# Nanobody mutations against a STAS/SEC14 domain protein

Target, a STAS/SEC14 domain-containing protein from Burkholderiales: MNEQVWVECVGDLIVARMRGTVSAQVLQDCQERVVTLARDSGRERVLYDALEMDPPSVDLTFEQRKLDAALGGLRLRRAIVVPNSRLAYLARLAFGEGEYRVFYSDMVAAVKWLSGSLPGV

Starting nanobody, numbered sequentially along the chain: QVQLQESGGGLVQPGGSLRLSCAASGSINVILESGWYRQAPGKQREQVATISFTGTTNYADSVKGRFTISRDNAKNTVYLQMNSLKPEDTAVYYCNAQLFTPNGRLTTSWGQGTQVTVSS

Predicted structure:
Amino acid sequence: MNEQVWVECVGDLIVARMRGTVSAQVLQDCQERVVTLARDSGRERVLYDALEMDPPSVDLTFEQRKLDAALGGLRLRRAIVVPNSRLAYLARLAFGEGEYRVFYSDMVAAVKWLSGSLPGV
Amino acid sequence: QVQLQESGGGLVQPGGSLRLSCAASGSINVILESGWYRQAPGKQREQVATISFTGTTNYADSVKGRFTISRDNAKNTVYLQMNSLKPEDTAVYYCNAQLFTPNGRLTTSWGQGTQVTVSS
């Protein structure tokens, strides 16, 4: 089986990992898993690991932006870890609202940033 | 490669105390969570205690108030202080860590285990 998405709780994080060329359906599945874990566990920090992800099309980045906008009242801090500046640019198109930050292959910085204090309600 | 090495197990009387240590070494970028697990003969391995990168801890109900997990990030070492030990705490204790390696892989590493025996 050629699995492209892994979503799991690790410590205080939800870690969503993507590999290869992903479809809109795979993005939707990933986002649904993230939302389900956040609701069920109360976790508020998400690490999107895109280090092995192929560059998505612009259309696909806007699909992710729609999914991200539809978080339904969840307040999630999201770190997106990407392998290069092209994916960093596309990630900034894909995430528009709320607290997020893009990191270039720097998993330590992403985890440290996620560990900071979350805004009050 | 990541190696986890447990120490501090042994034989102790009921009511006694032990402190387990788990030292992590090798190719580690960041540890997201460390934990202690145990397996008694004929039983499934169960979670005893975990500690996350923010310091959040979780304990099995059977050990709450008696066991304390802590860590020393400078040494990449996690500890389990076990007080008021009971015969039912007898098991092989394993540590694990969920971590990113320097090449960005998310992996889980396990120690080899250390025997704790609580007996008169």

All structures and binding changes here came from a model's predictions for each variant, not from measurement.

## CDR1, CDR2 and the target's Gly11–Asp12 loop

The first candidate combined p.Asn29Asp, p.Leu32Met, p.Glu33Tyr and p.Thr54Ser, and scored far below the starting baseline. Binder Asn29, Leu32 and Glu33 had touched target Val108, Val10/Leu13/Val111 and Gly11, respectively, while Thr54 hydrogen-bonded to target Asp12. No reliable complex emerged, so the cause remained unclear.

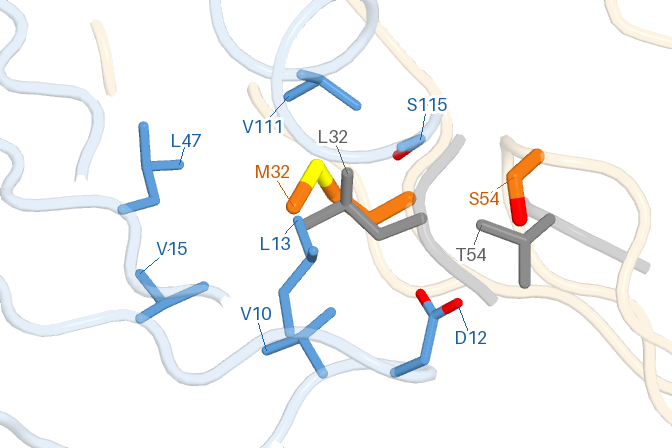
Mutations p.Leu32Met and p.Thr54Ser near target Val10, Asp12 and Val111, with old side chains gray, new ones orange and target residues blue. Dashes in these pictures mark polar contacts in a single prediction; some don't hold up in repeat predictions, and the text doesn't count them.

Together, p.Ser52Tyr and p.Thr54His were expected to reduce affinity sharply. Both original CDR2 hydroxyl residues had hydrogen-bonded to target Asp12. Two rings may have crowded this loop, but there was no dependable model to inspect.

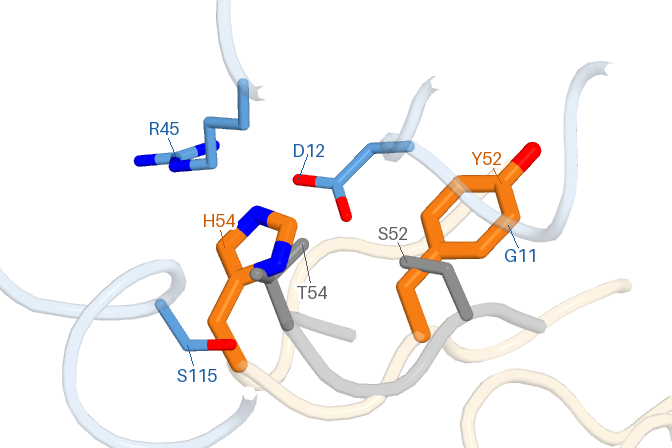
Mutations p.Ser52Tyr and p.Thr54His near target Gly11 and Asp12.

Pairing p.Thr56Tyr with p.Gln98Ile scored below the baseline. Binder Ile98, in CDR3, still touched target Val10, but Tyr56 gave up threonine's hydrogen bond to target Asp12. That loss plausibly mattered, although neighboring contacts also rearranged.

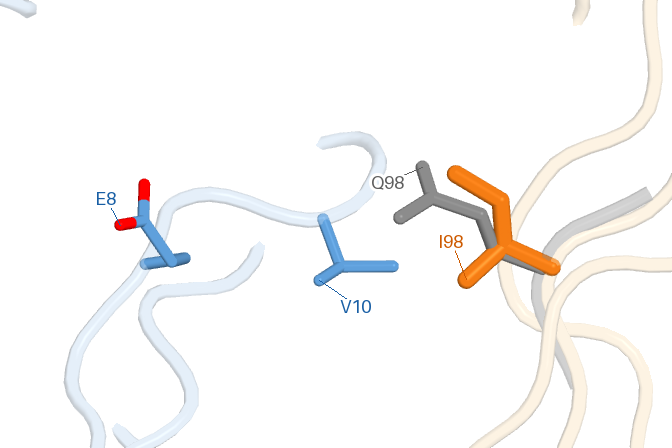
Mutation p.Gln98Ile beside target Glu8 and Val10.

With p.Glu33Arg and p.Phe53Leu, the candidate fell far below the baseline and could not be placed with confidence. One mutation reversed a charge beside target Gly11; the other removed a ring lying against target Asp12, Leu13, Val111 and Ser115. Either could have been responsible.

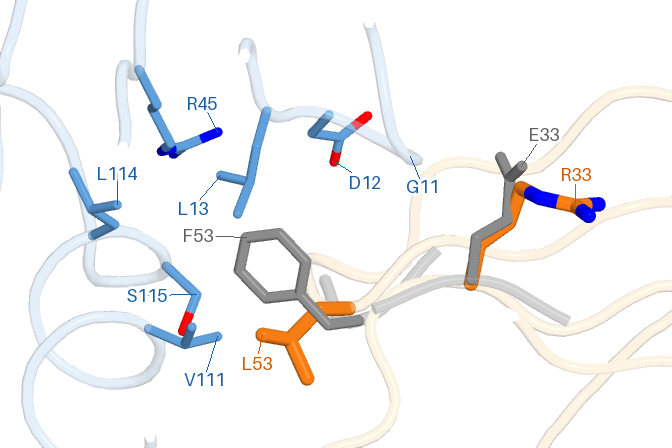
Mutations p.Glu33Arg and p.Phe53Leu near target Gly11, Leu13 and Val111.

The combination of p.Glu33Gln and p.Gly104Asn was expected to enhance affinity and became the baseline. Binder Gln33 added a hydrogen bond to the target's Gly11 backbone, and its neutral amide perhaps suited this acidic loop better. In CDR3, Asn104 rested against target Leu51 and Met107, which glycine had only grazed.

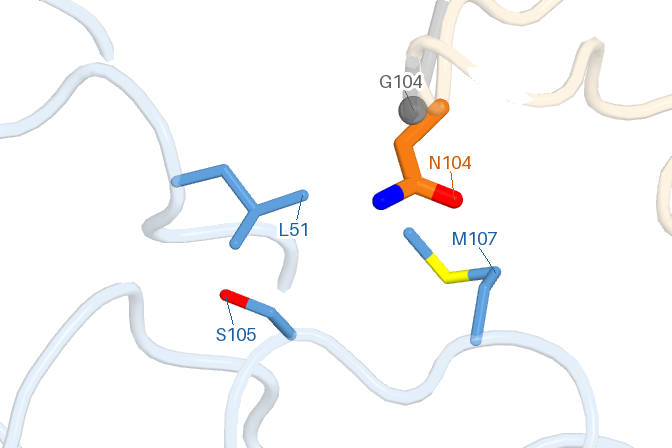
Mutation p.Gly104Asn beside target Leu51, Ser105 and Met107.

Adding p.Thr54Ser and p.Thr108Asp scored above that baseline, and both were kept. Binder Ser54 retained the hydrogen bond to target Asp12 with less packing, while Asp108 made no lasting contact. Binder Val30 and Phe53 gained target Val108 and Lys112, respectively, but Gln33's bond and the contacts with target Leu13 disappeared. A slight reseating toward the target helix may have helped.

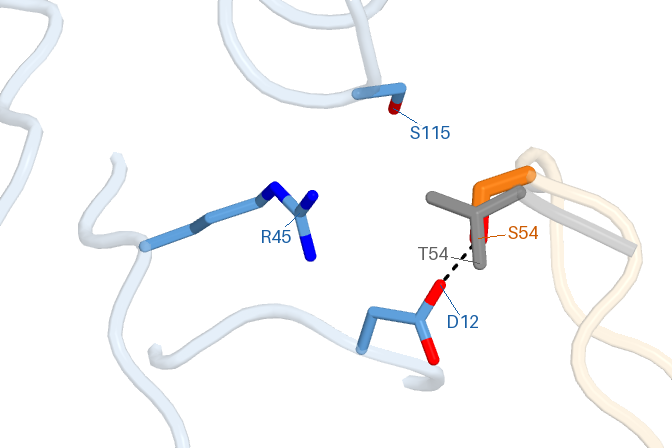
Mutation p.Thr54Ser near target Asp12, Arg45 and Ser115.

## The target's helix and neighboring strands

A large drop in affinity was predicted for p.Val30Thr with p.Asn104Gln. Binder Thr30 kept target Val111 but lost Val108, and Phe53 lost target Lys112. Binder Gln104 kept its packing and hydrogen-bonded to the target's Met107 backbone. Placing a hydroxyl against two valines may have cost more than that bond repaid.

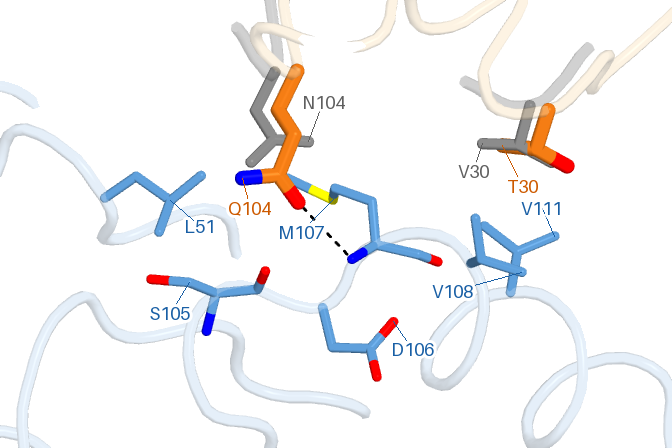
Mutations p.Val30Thr and p.Asn104Gln near target Leu51, Met107, Val108 and Val111.

The pair p.Gln98Trp and p.Leu99Ala scored level with the baseline and was set aside. Binder Trp98 reached target Trp6 as well as Val10, and Leu106 also met Trp6. Position 99 had no consistent contact before or after. Extra packing did not guarantee a predicted gain.

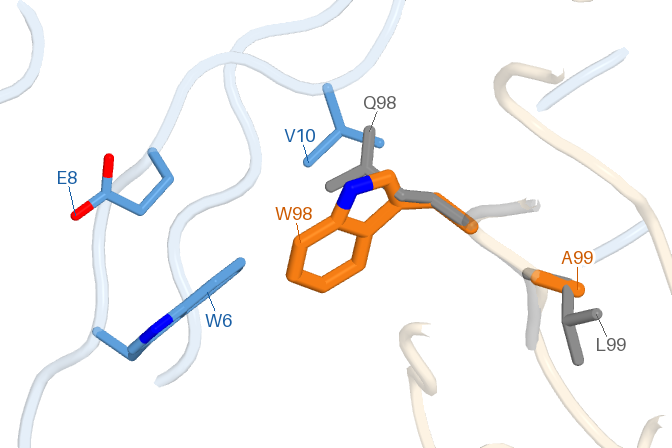
Mutations p.Gln98Trp and p.Leu99Ala near target Trp6, Glu8 and Val10.

Introducing p.Phe100Leu and p.Leu106Glu was expected to reduce affinity greatly. Binder Phe100 had sat against target Leu47 and Met107, and Leu106 against target Arg17. The nanobody now docked differently, with both new residues at target Lys112. Glu106 formed a salt bridge there, which apparently did not compensate for the original hydrophobic fit.

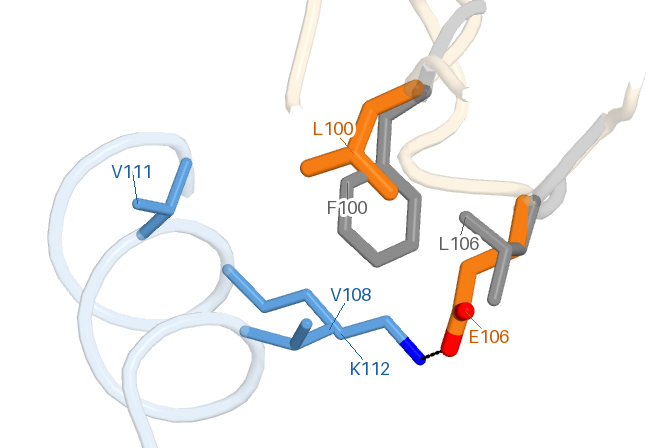
Mutations p.Phe100Leu and p.Leu106Glu near target Val108, Val111 and Lys112, with the old binder overlaid on the new pose.

The candidate carrying p.Asn29His, p.Val30Leu, p.Leu32Gly and p.Ser52Gln scored far below the baseline, without a trustworthy docking. Binder Asn29 had been marginal, but the other mutations enlarged a residue against the helix, deleted a side chain touching target Val10 and Val111, and replaced a hydroxyl bonded to target Asp12. Their effects could not be separated.

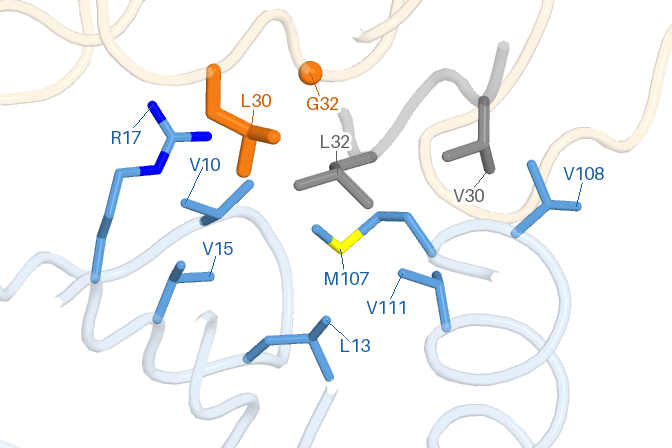
Mutations p.Val30Leu and p.Leu32Gly near target Val10, Val108 and Val111.

## CDR3 contacts and their surroundings

Next, p.Gln98Trp and p.Leu99Ala returned alongside p.Asn103Ser and p.Asp108Ser; this candidate scored above the baseline and replaced it. Binder Trp98 again covered target Trp6 and Val10, and Leu106 met Trp6. The two serines were the only difference from the earlier tie, yet neither engaged the target steadily, so contacts did not explain the gain.

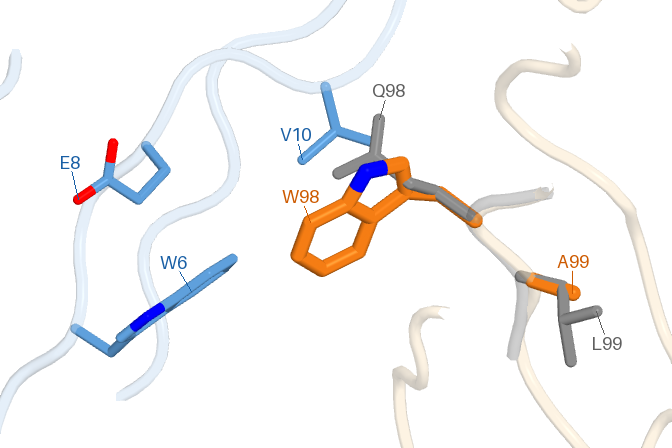
Mutations p.Gln98Trp and p.Leu99Ala beside target Trp6, Glu8 and Val10.

Predicted affinity was essentially unchanged by p.Thr101Ser and p.Thr107Arg, which were not retained. Neither binder position held a target contact in either form, and a new contact between binder Leu106 and target Val15 brought no evident benefit.

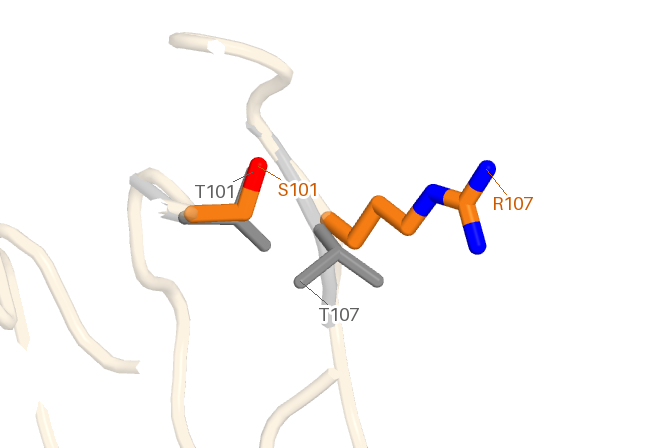
Mutations p.Thr101Ser and p.Thr107Arg, with no target residue near enough to draw.

Combining p.Asn29Tyr, p.Phe53Leu, p.Phe100Leu and p.Leu106Tyr put the candidate far below the baseline. Binder Tyr29 stayed peripheral, while Tyr106 added target Val15 and a hydrogen bond to target Asp49. However, Leu53 lost target Lys112, Leu100 lost target Leu47, Val30 lost target Val108, and Thr56 stopped bonding to target Asp12. The leucines probably lacked the reach of the rings they replaced.

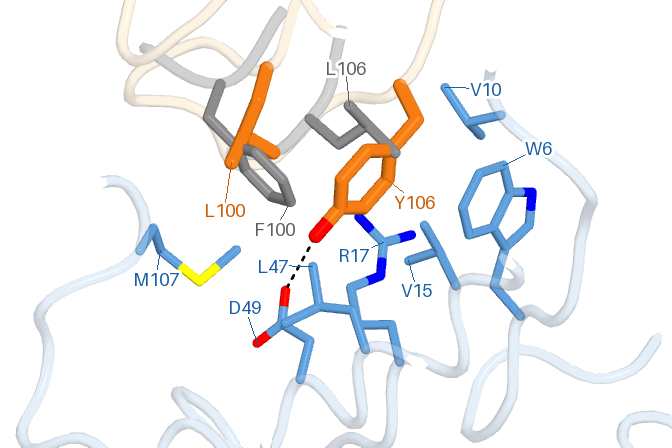
Mutations p.Phe100Leu and p.Leu106Tyr near target Trp6, Val15, Leu47, Asp49 and Met107.

Mutations p.Phe100Val and p.Asn104Val were expected to reduce affinity substantially. Binder Val100 touched target Met107 and Val108 but not Leu47. Val104 lost most of asparagine's packing and the hydrogen bond it made in the baseline to the target's Ser105 backbone. The nanobody shifted, weakening the helix contacts of its Val30 and Phe53 and bringing its Arg105 near the like-charged target Arg17. Short, branched side chains seemingly could not hold CDR3 in place.

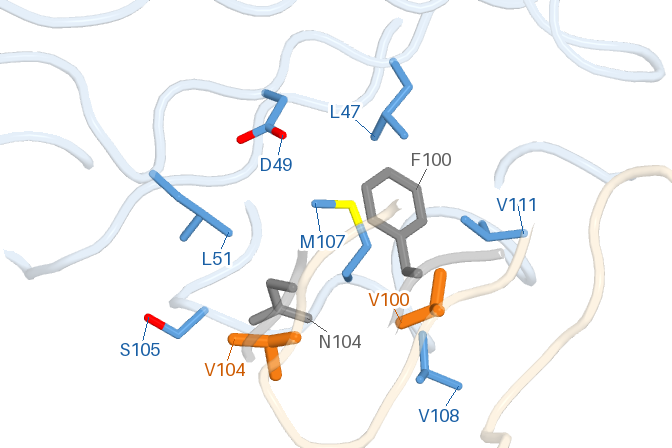
Mutations p.Phe100Val and p.Asn104Val near target Leu47, Leu51, Ser105 and Met107.

## The rim around target Asp12

The candidate with p.Asn29His and p.Ser54Arg scored about the same as the baseline, which stayed. Binder His29 made firmer contact with target Val108. Arg54 bonded to target Asp12 through its own backbone and added hydrogen bonds to the target's Ser115 and Gly116 backbone. It also approached target Arg45, where repulsion may have offset these additions.

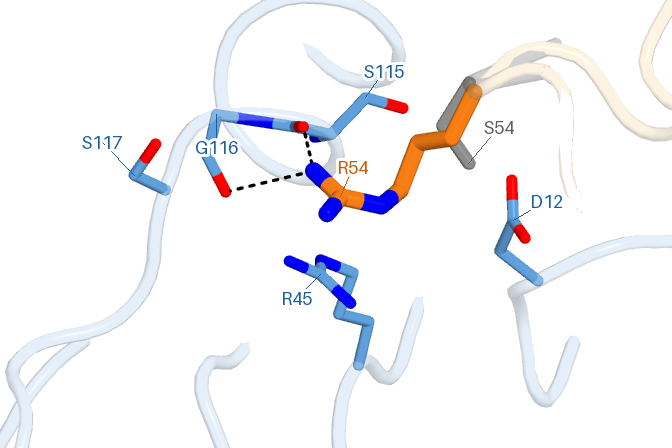
Mutation p.Ser54Arg near target Asp12, Arg45, Ser115 and Gly116.

Affinity was expected to fall with p.Leu32Ile and p.Ser54Thr. Binder Ile32 kept target Val10 and Val111, and Thr54 kept the bond to target Asp12 while adding packing there and on Ser115. Binder Phe53 traded target Lys112 for Leu13 and Leu114. This partly reversed the shift seen when Ser54 was adopted, suggesting that serine let the ring sit better, though neither candidate isolated it.

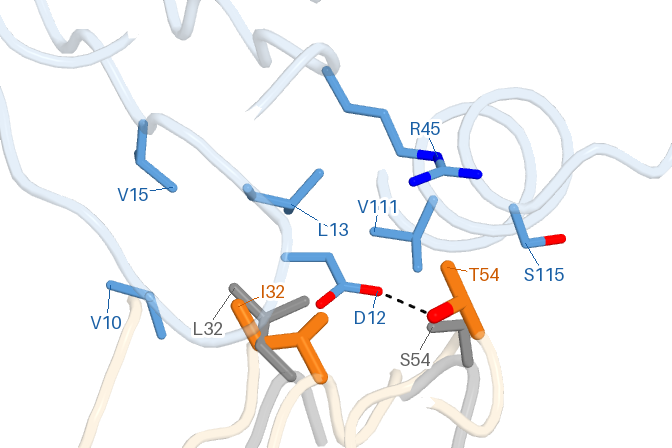
Mutations p.Leu32Ile and p.Ser54Thr near target Val10, Asp12, Val111 and Ser115.

The pairing of p.Thr56Asn and p.Pro102Leu scored above the baseline and was adopted. Binder Asn56 preserved the hydrogen bond to target Asp12 and also packed against it, as an amide with longer reach can. Position 102 made no stable contact either way, but removing proline might have altered CDR3's shape, so the credit remained shared.

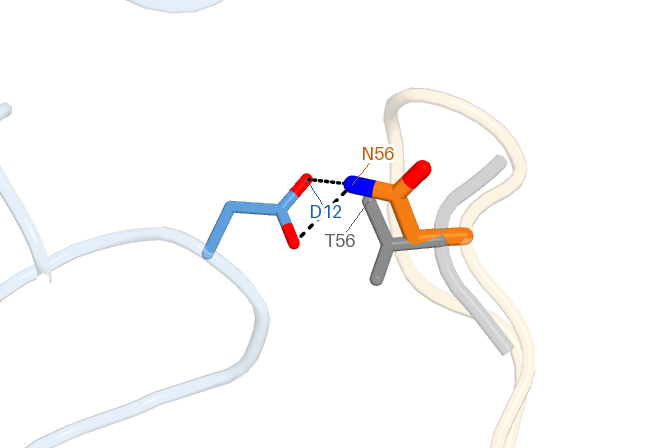
Mutation p.Thr56Asn beside target Asp12.

## What the target favors

That candidate was the best overall, scoring far above the starting nanobody with a confidently modelled interface.

Final sequence: QVQLQESGGGLVQPGGSLRLSCAASGSINVILQSGWYRQAPGKQREQVATISFSGNTNYADSVKGRFTISRDNAKNTVYLQMNSLKPEDTAVYYCNAWAFTLSNRLTSSWGQGTQVTVSS

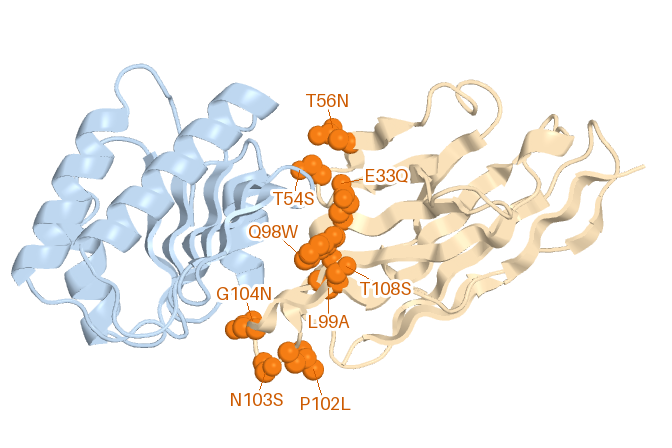
The final complex, with the target pale blue, the binder pale orange and side chains differing from the start as orange spheres.

The predictions favored hydrogen-bond donors around target Asp12, supplied by binder Ser52, Ser54 and Asn56, with neutral Gln33 beside target Gly11. They also favored hydrophobic cover: binder Val30 and Leu32 over target Val108, Val111 and Val10, Phe53 along the helix, and Phe100 against target Leu47 and Met107. Binder Asn104 combined packing with a bond to the target's Ser105 backbone. Trp98 and Leu106 covered target Trp6, although that contact came with a gain only when other mutations were added.

The predictions argued against shrinking either phenylalanine, putting rings at binder positions 52 or 56, making position 30 polar, or replacing Asn104 with glutamine or valine. Each of these appeared only in combination, so the warnings remained inferences. New hydrogen bonds or salt bridges did not rescue candidates that gave up the central hydrophobic contacts.